The target is the abasic site processing protein from Endozoicomonas, possibly a single domain of it.

Target sequence: MCGRYTLMTDQIDLGWLGMSQPVINIPSYNVAPGEQVLIIKNNEKGKPEALRVKWGLVPHWLQDFSRAQINARIETAADKPMFRDAIRKRRCLILADGWFDWQKTRGRSQPWYIRPKSSGVFAFAGVWESYPVDDQLSFESCAILTRPAISHITPLTERMPVVLPQKQAADWLGEDYEAVLMHQENPDQVISNLSFYKVGRTVNSVANKGADCVKKLVSTF

Starting minibinder sequence: SMNFEGDPNGEEKKRLNEMAHEMNQVVMKKHEKLLKRLKEEGDEEKLKKLKKAYRKSRRKLVDAFLDNDYKGMPDALADFDEDLAEIGQ

A model of the two together, with the target as the first chain:
């Protein structure tokens, strides 16, 4: 499950998606569930657009919006009522430059910062929904897709977010999204070159949004 | 792990989700009870007032949910109870 990530780049170049203007972002080193997060989706004309949405997916049919979901398992999401319509019709990219995970050992939680070794902004695979509150008010929400962790990080965690290289990210937004699902089933065709290091407890509080969240612990790492 | 069990905010988030669920259930159940009664009585003026009160309560709960603001959820219930009392409780 991905429950914390970073997006520290303030002007994001998405020319490779056909977006001629940089996407403006307010940097955060500690993006948390329930916050408004930056996604890319295709609009009704099939063109990419940037949107800020609630991280916690609420399908349009869900009356109890407290049942929002922050993640969807890619292995089953296409079959689950909660996600299957969004998988088919409302895919998105959640932009990030790294994520956190807490390694559990006998009641302790050690935060780690994880990112592809090819540095910069990348995309998580996601889905989104528009929830009609009433006839004049709606809000948008998203969930991040997860998969089994690759062997490189399995000692730390069992799950990871679905990280998409640029071509798979473009396919995910478009009509070839099923090719992305097939790629993610094959461990040899997923992103496998990750960097990770221990960080301090600053990230534990969602109120801490600054660069100290990603500061490497220098001790017995 | 990549799940909430290792995240130190996991228990607070679970408690928050449970409180939000309870508030949503209370509002929905009170709305259903009064709606059924007013439909049987055929009181169109009170039905309009109930519809307006429910819409207002739902918007407040949504705002609290979007802002992660737990204080707003009890207030939304209290305001709804006041509206229901005025309608006919």
């Amino acid at each position: 499950m991905c429950g914390r990530y970073t997006l520290m780049t303030d002007q994001i170049d998405l020319g490779w998606l056909g977006m001629s203007q940089p996407v403006i972002n307010i940097p955060s080193y500690n993006v948390a569930p329930g916050e408004q997060v930056l996604i890319i989706k295709n609009n009704e004309k099939g063109k990419p657009e940037a949107l800020r949405v609630k991280w916690g997916l609420v399908p349009h049919w869900l009356q109890d919006f407290s049942r929002a979901q922050i993640n969807a398992r890619i292995e089953t999401a296409a079959d689950k009522p909660m996600f299957r319509d969004a998988i088919r019709k409302r895919r998105c990219l959640i932009l990030a430059d790294g994520w956190f995970d807490w390694q559990k050992t006998r009641g302790r939680s050690q935060p780690w910062y994880i990112r592809p070794k090819s540095s910069g902004v990348f995309a998580f695979a996601g889905v989104w929904e528009s929830y009609p509150v009433d006839d004049q008010l709606s809000f948008e929400s998203c969930a991040i897709l997860t998969r089994p962790a690759i062997s490189h990080i399995t000692p730390l965690t069992e799950r990871m977010p679905v990280v998409l290289p640029q071509k798979q990210a473009a396919d995910w937004l478009g009509e070839d999204y099923e090719a992305v699902l097939m790629h993610q089933e094959n461990p040899d065709q997923v992103i496998s070159n990750l960097s990770f290091y221990k960080v301090g407890r600053t990230v534990n509080s969602v109120a801490n949004k600054g660069a100290d969240c990603v500061k490497k612990l220098v001790s017995t790492f | 792990s990549m799940n909430f069990e290792g995240d130190p905010n996991g228990e607070e988030k679970k408690r928050l989700n449970e409180m939000a669920h309870e508030m949503n259930q209370v509002v929905m159940k009170k709305h259903e009870k009064l709606l059924k009664r007013l439909k049987e009585e055929g009181d169109e003026e009170k039905l309009k007032k109930l519809k307006k009160a429910y819409r207002k309560s739902r918007r407040k709960l949504v705002d609290a949910f979007l802002d992660n603001d737990y204080k707003g959820m009890p207030d939304a219930l209290a305001d709804f109870d006041e509206d229901l009392a005025e309608i006919g409780q």

All structures and binding effects described here are computed predictions, not measurements.

## Mutant 1: N24H

For N24H, predicted affinity is down relative to the starting design. Binder N24, in helix 1, rests against target F65. Histidine replaces its small amide with a bulkier ring, which may not suit this arrangement, though the mutant yields no reliable pose in which to check. The starting sequence remains the working design.

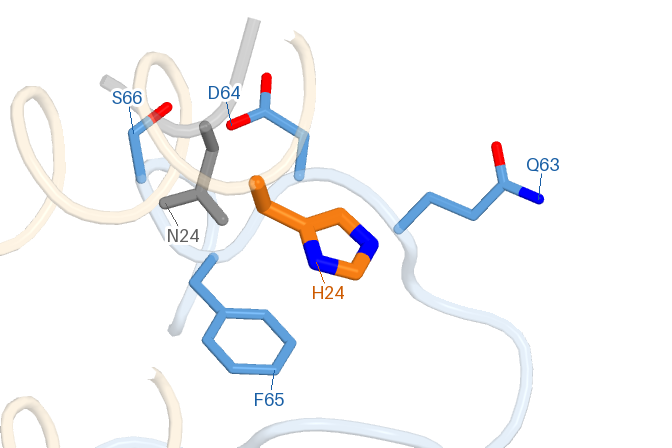
N24H beside target Q63, D64, F65 and S66, with the old side chain gray, the new one orange and target residues blue. Only one of the repeated predictions is pictured each time, with dashes for its possible hydrogen bonds; the text goes by what most predictions agree on, which may be fewer bonds.

## Mutant 2: M2L/N24Q/V62I

Given M2L/N24Q/V62I, the binder will likely bind the target less well. Its loop residue M2 has no stable contact, N24 meets target F65, and V62, in helix 2, sits against target F65, V133 and F139. Glutamine and isoleucine each add a carbon and could crowd that patch, but the pose is uncertain and the replacements cannot be judged separately. None is kept.

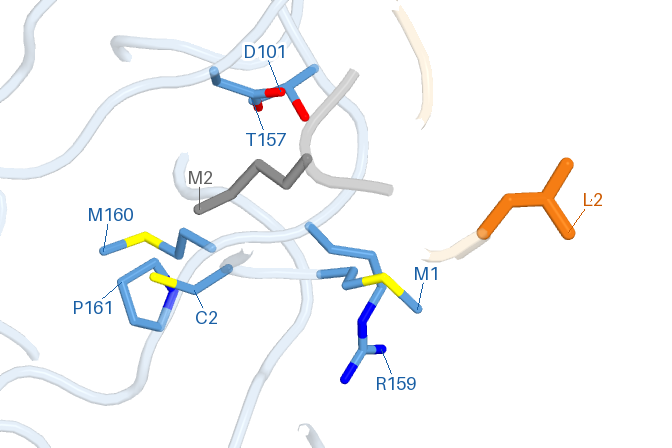
M2L near target M1, C2, D101 and R159, with the mutant laid onto the earlier pose.

## Mutant 3: M2F/P8L/V62I

If M2F/P8L/V62I were made, binding would probably be severely compromised. Besides changing binder M2 and V62, this mutant removes the loop proline that lies against target W102 and N204. Leucine is still nonpolar but lacks proline's hold on the backbone. That may contribute, although no dependable pose emerges and no single replacement can be blamed. The working design is unchanged.

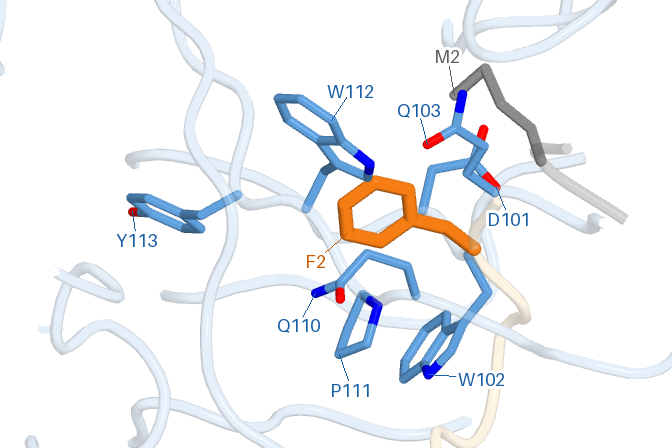
M2F near target D101, W102, Q103 and W112, with the mutant superposed on the earlier pose.

## Mutant 4: P8D

With P8D engineered in, the target is expected to find the binder a looser partner. Aspartate puts a charge where the binder's proline ring meets target W102 and N204, and it frees the loop backbone. The mutant cannot be placed with confidence, so a need for proline's shape and stiffness is only an inference. P8 stays.

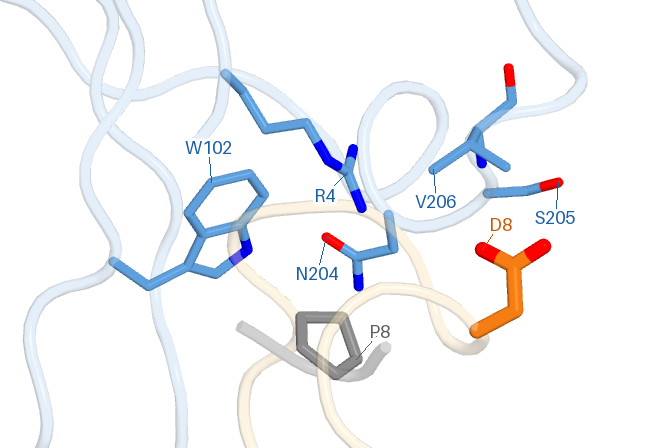
P8D among target R4, W102, N204 and V206, with the mutant laid onto the earlier pose.

## Mutant 5: F65W

Introducing F65W is predicted to leave binding about where it was. Binder F65, in helix 2, nestles among target K54, V58, F65, A68 and F139, and its backbone hydrogen-bonds to K54. Tryptophan preserves all of this, while binder N24 gains a hydrogen bond to target D64. The site seems to accept a larger aromatic ring without rewarding it, and the working design keeps phenylalanine.

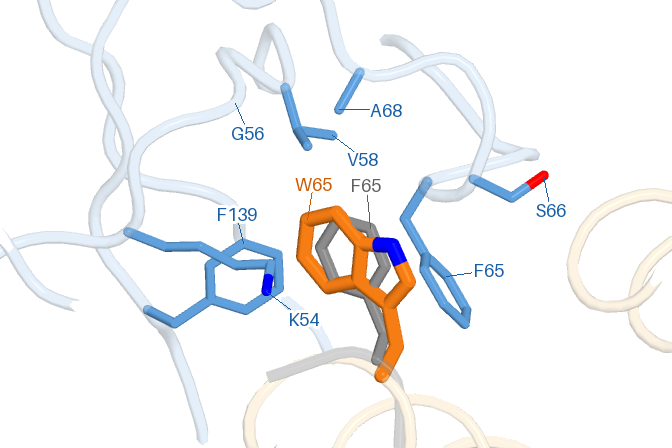
F65W among target K54, V58, F65, A68 and F139.

## Mutant 6: F65N

In the model, F65N appears to leave the binder far worse at binding the target, and it is not adopted. A small polar amide can hardly cover the largely hydrophobic surface that phenylalanine occupies, and no credible pose is found. Together with the tryptophan result, this suggests that the site needs a large nonpolar side chain.

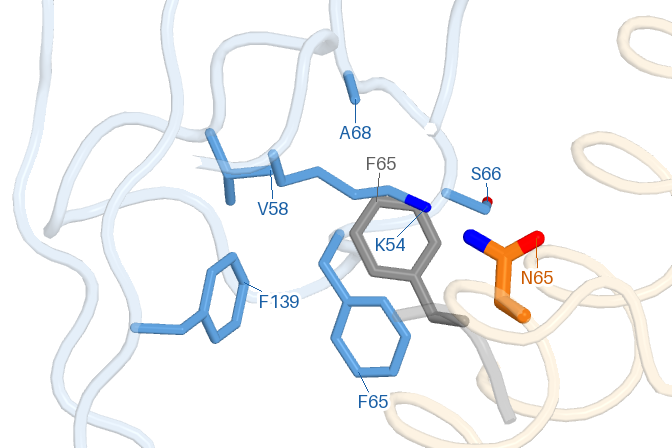
F65N near target K54, V58, F65, A68 and F139, with the mutant superposed on the earlier pose.

## Mutant 7: D7R

Predicted affinity falls with D7R. Binder D7, in the N-terminal loop, lies against target R4 and W102 and forms a salt bridge with R4. Arginine would bring like charges together, a plausible cause of the loss, though the mutant's pose is unresolved. Aspartate is retained.

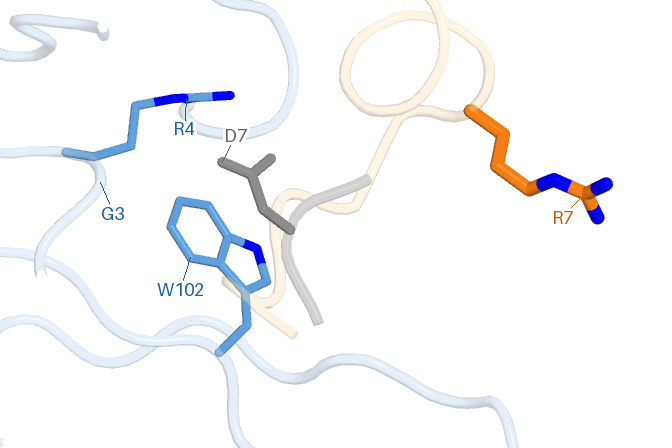
D7R near target G3, R4 and W102, with the mutant laid onto the earlier pose.

## Mutant 8: L66V

A binder carrying L66V will likely hold the target more weakly. Its L66, near the end of helix 2, reaches target K54 and F139. Valine is shorter and branches next to the backbone, so it may fall short of them, and it is also less suited to a helix. There is no trustworthy pose to test either idea, and leucine stays.

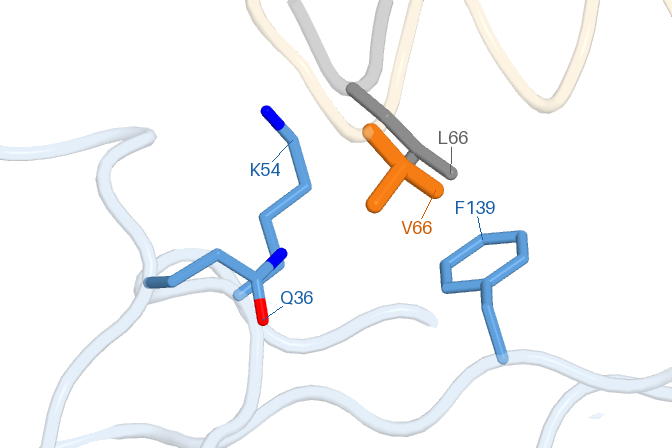
L66V beside target Q36, K54 and F139.

## Mutant 9: K13R

Were K13R made, binding would probably be greatly improved. At this helix 1 position, lysine and arginine both lie against target P33, but the binder as a whole shifts. Binder E5 gains contact with target W102, a hydrogen bond to S109 and a backbone hydrogen bond to R4. Meanwhile binder D7 gives up its salt bridge with target R4, and both D7 and P8 leave target W102.

Arginine keeps the positive charge and offers a broader, flatter end group. Since its partner is unchanged, the gain may come from the reseated loop rather than from the local contact. This mutant becomes the working design.

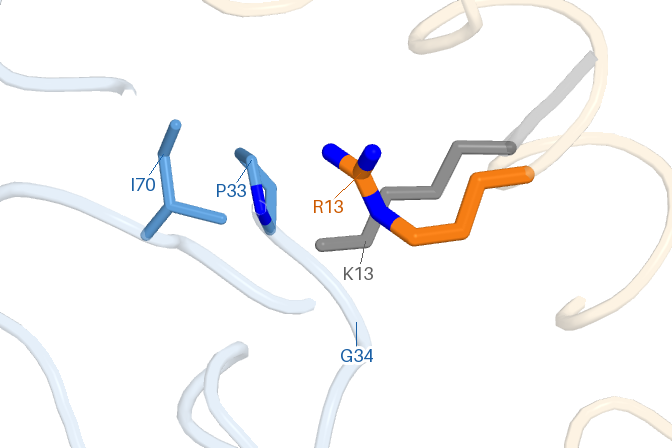
K13R beside target P33, G34 and I70, with the old binder laid onto the new pose.

## Mutant 10: N68T

If N68T is built into the working design, the target should find it a much looser partner, according to the prediction. Binder N68, in the loop after helix 2, hydrogen-bonds to target K54 and to the backbone of G34. Threonine's shorter hydroxyl side chain probably cannot bridge them as the amide does, although no reliable pose shows this. N68 is kept.

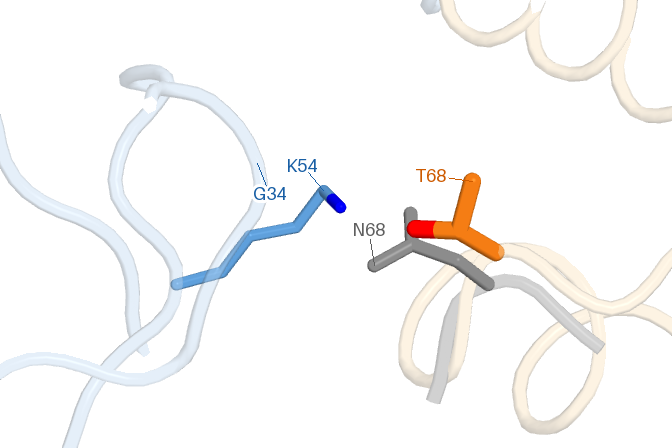
N68T beside target G34 and K54.

## Mutant 11: P8V

Introducing P8V is expected to lower binding sharply. In the shifted pose, binder P8 sits against target R4 and V206, whereas valine only grazes R4 and N204. Binder N9 picks up contact with target V206, but E5 loses its backbone hydrogen bond to target R4, D7 leaves target P33, and H21 leaves target F65. A nonpolar side chain of similar size is apparently not enough, which points to proline's role in shaping the loop. The working design stands.

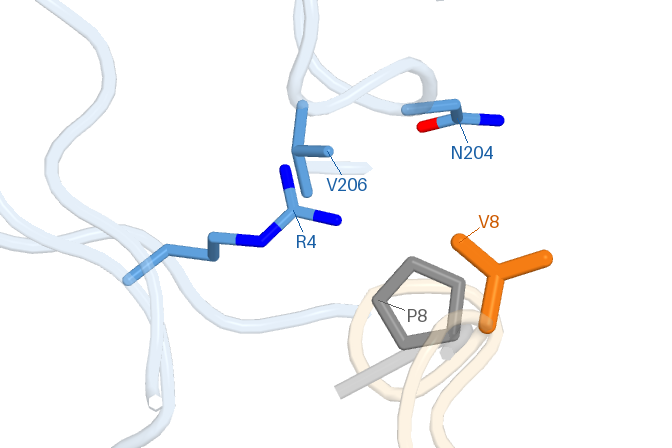
P8V beside target R4, N204 and V206.

## Mutant 12: N9V

As modelled, N9V makes the binder worse at binding the target. Its loop residue N9 only brushes target V206, while valine settles against R4 and V206 and the pose moves. Binder D7 recovers its salt bridge with target R4 and its contact with W102, and binder G6 gains a backbone hydrogen bond to target S109. However, binder E5 loses its hydrogen bonds to target R4 and S109 and its contact with W102. Closer local packing seems a poor trade for that network, and the replacement is dropped.

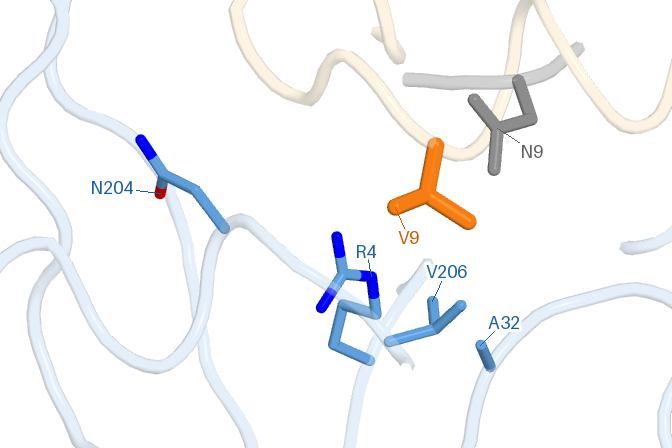
N9V among target R4, A32, N204 and V206.

## Mutant 13: E18K

E18K registers a drop in predicted affinity. Binder E18, in helix 1, leans on target S66, which lysine scarcely reaches. Binder N17 takes up that contact and R59 forms a salt bridge with target D134, but binder E5, H21 and V62 lose their contacts with target W102, F65 and L137, respectively. These scattered changes do not clearly explain why the charge reversal costs, and E18 stays.

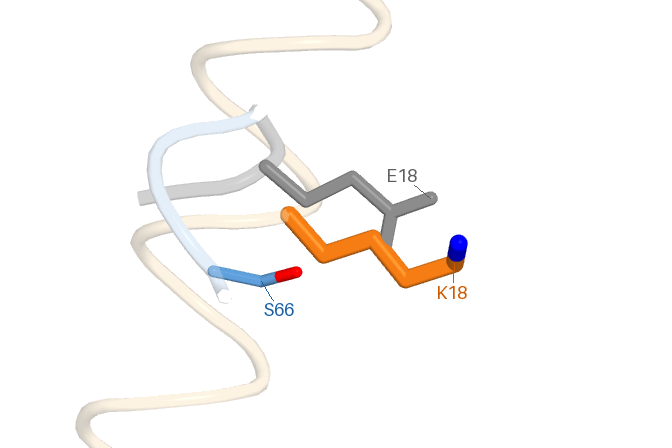
E18K beside target S66.

## Mutant 14: R58M

With R58M, the binder will likely bind the target better. Its R58, in helix 2, lies against target V133 and hydrogen-bonds to that residue's backbone. Methionine gives up the bond and only skims target V133, D134 and L137, so the contacts do not account for the gain. An uncharged chain may simply be less costly to shield from water beside these partly hydrophobic residues. The working design now carries K13R/R58M.

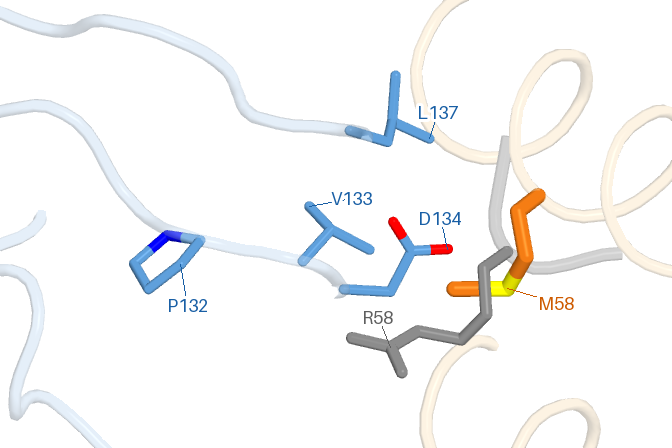
R58M near target P132, V133, D134 and L137.

## Mutant 15: N24H/Q25K/Y54H

If N24H/Q25K/Y54H were added, binding would probably be improved. Binder N24 now only grazes target V133, whereas histidine lies against it and hydrogen-bonds to its backbone. Binder M58 also closes onto that valine. Neither residue at binder position 25 makes a stable contact, and both residues at position 54 only brush target D134.

H24 is the most visible candidate for the gain, but it is not isolated here. Alone, N24H weakens predicted binding in the starting design, where the position faces target F65, so its value probably depends on the pose and its neighbours. All three replacements join the working design.

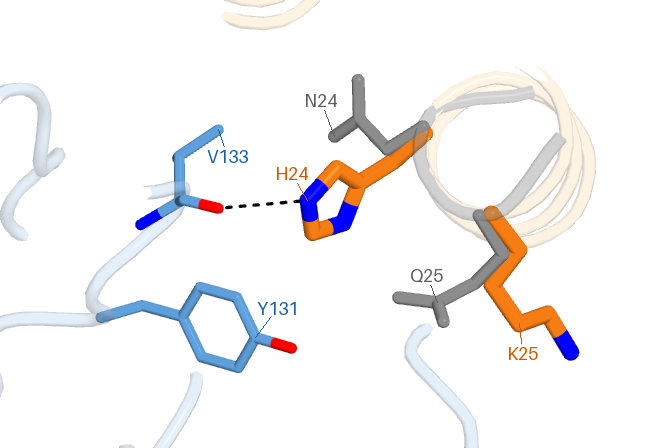
N24H and Q25K near target Y131 and V133.

## Mutant 16: P8D

Engineered into this working design, P8D is predicted to give the target a far looser partner. Binder P8 rests on target R4 and V206, but aspartate holds no stable contact, even with the oppositely charged R4. Binder E5 also loses its salt bridge with target K104 and its hydrogen bond and packing with S109. Once more, proline appears to support the surrounding loop, and it is retained.

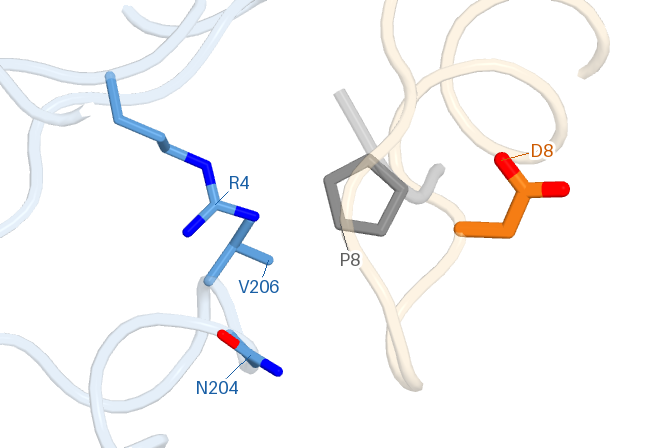
P8D near target R4, N204 and V206.

## Mutant 17: N3E/H54Y/L66I

Introducing N3E/H54Y/L66I should, by the model, greatly reduce binding. Binder N3 has no stable partner, while E3 forms a salt bridge with target K104. Binder Y54 loses histidine's light contact with target D134, and I66 meets target Q36, K54 and F139 just as leucine does.

The pose shifts, bringing binder H21, R59 and V62 against target D64, L137 and F139, respectively. Binder E5, however, loses target W102 and its own salt bridge with K104, and binder G6 loses its backbone hydrogen bond to target R4. E3 may be competing with E5 for the lysine, but the replacements are not tested separately. None is carried forward.

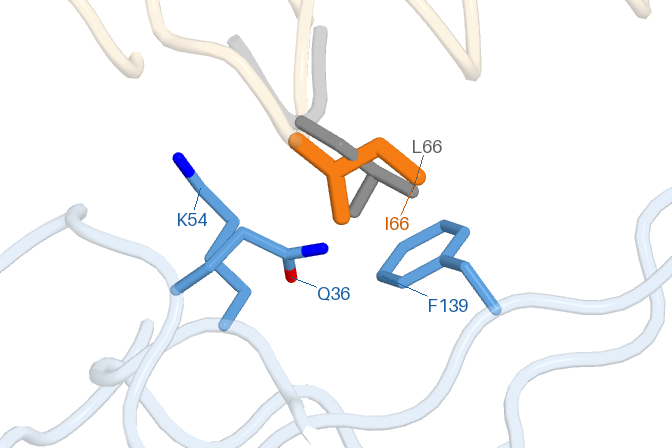
L66I beside target Q36, K54 and F139.

## The resulting design

The best design overall is mutant 15, which differs from the start by K13R/N24H/Q25K/Y54H/R58M. It is predicted to bind far better than the starting design, with a confidently modelled interface.

Final sequence: SMNFEGDPNGEERKRLNEMAHEMHKVVMKKHEKLLKRLKEEGDEEKLKKLKKAHRKSMRKLVDAFLDNDYKGMPDALADFDEDLAEIGQ

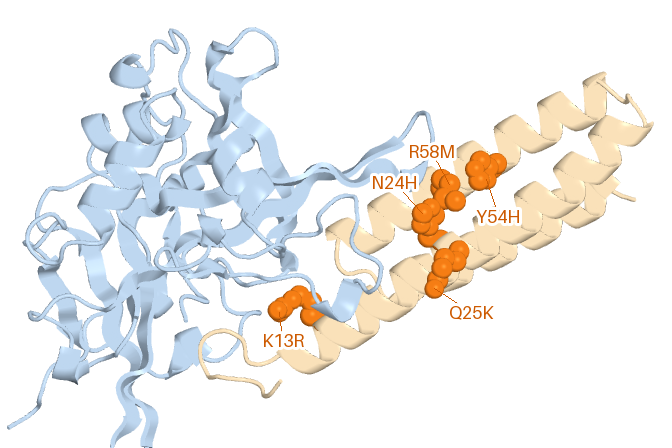
The whole final complex, with the target pale blue, the binder pale orange and the side chains that differ from the start as orange spheres.

## What the target wants

The predictions favor a precisely shaped N-terminal loop on the binder. Its acidic E5 engages target K104, S109 and W102, the backbones of E5 and G6 hydrogen-bond to target R4, and P8 rests on target R4 and V206. Nearby, arginine is preferred to lysine at binder position 13, against target P33.

Along the helices, the favored combination sets binder H24, uncharged M58 and V62 around target V133, although histidine's benefit appears only alongside other replacements. Binder N17 and H21 hydrogen-bond to the backbone of target F65 and Q63, respectively. Around target K54 and F139, the models favor a large aromatic at binder position 65 and leucine at 66, followed by asparagine at 68 to link target G34 and K54.

The predictions argue against replacing binder P8, reversing the charge of D7 or E18, and putting smaller side chains at 65, 66 or 68. Above all, they disfavor new local contacts that come at the expense of the network around binder E5.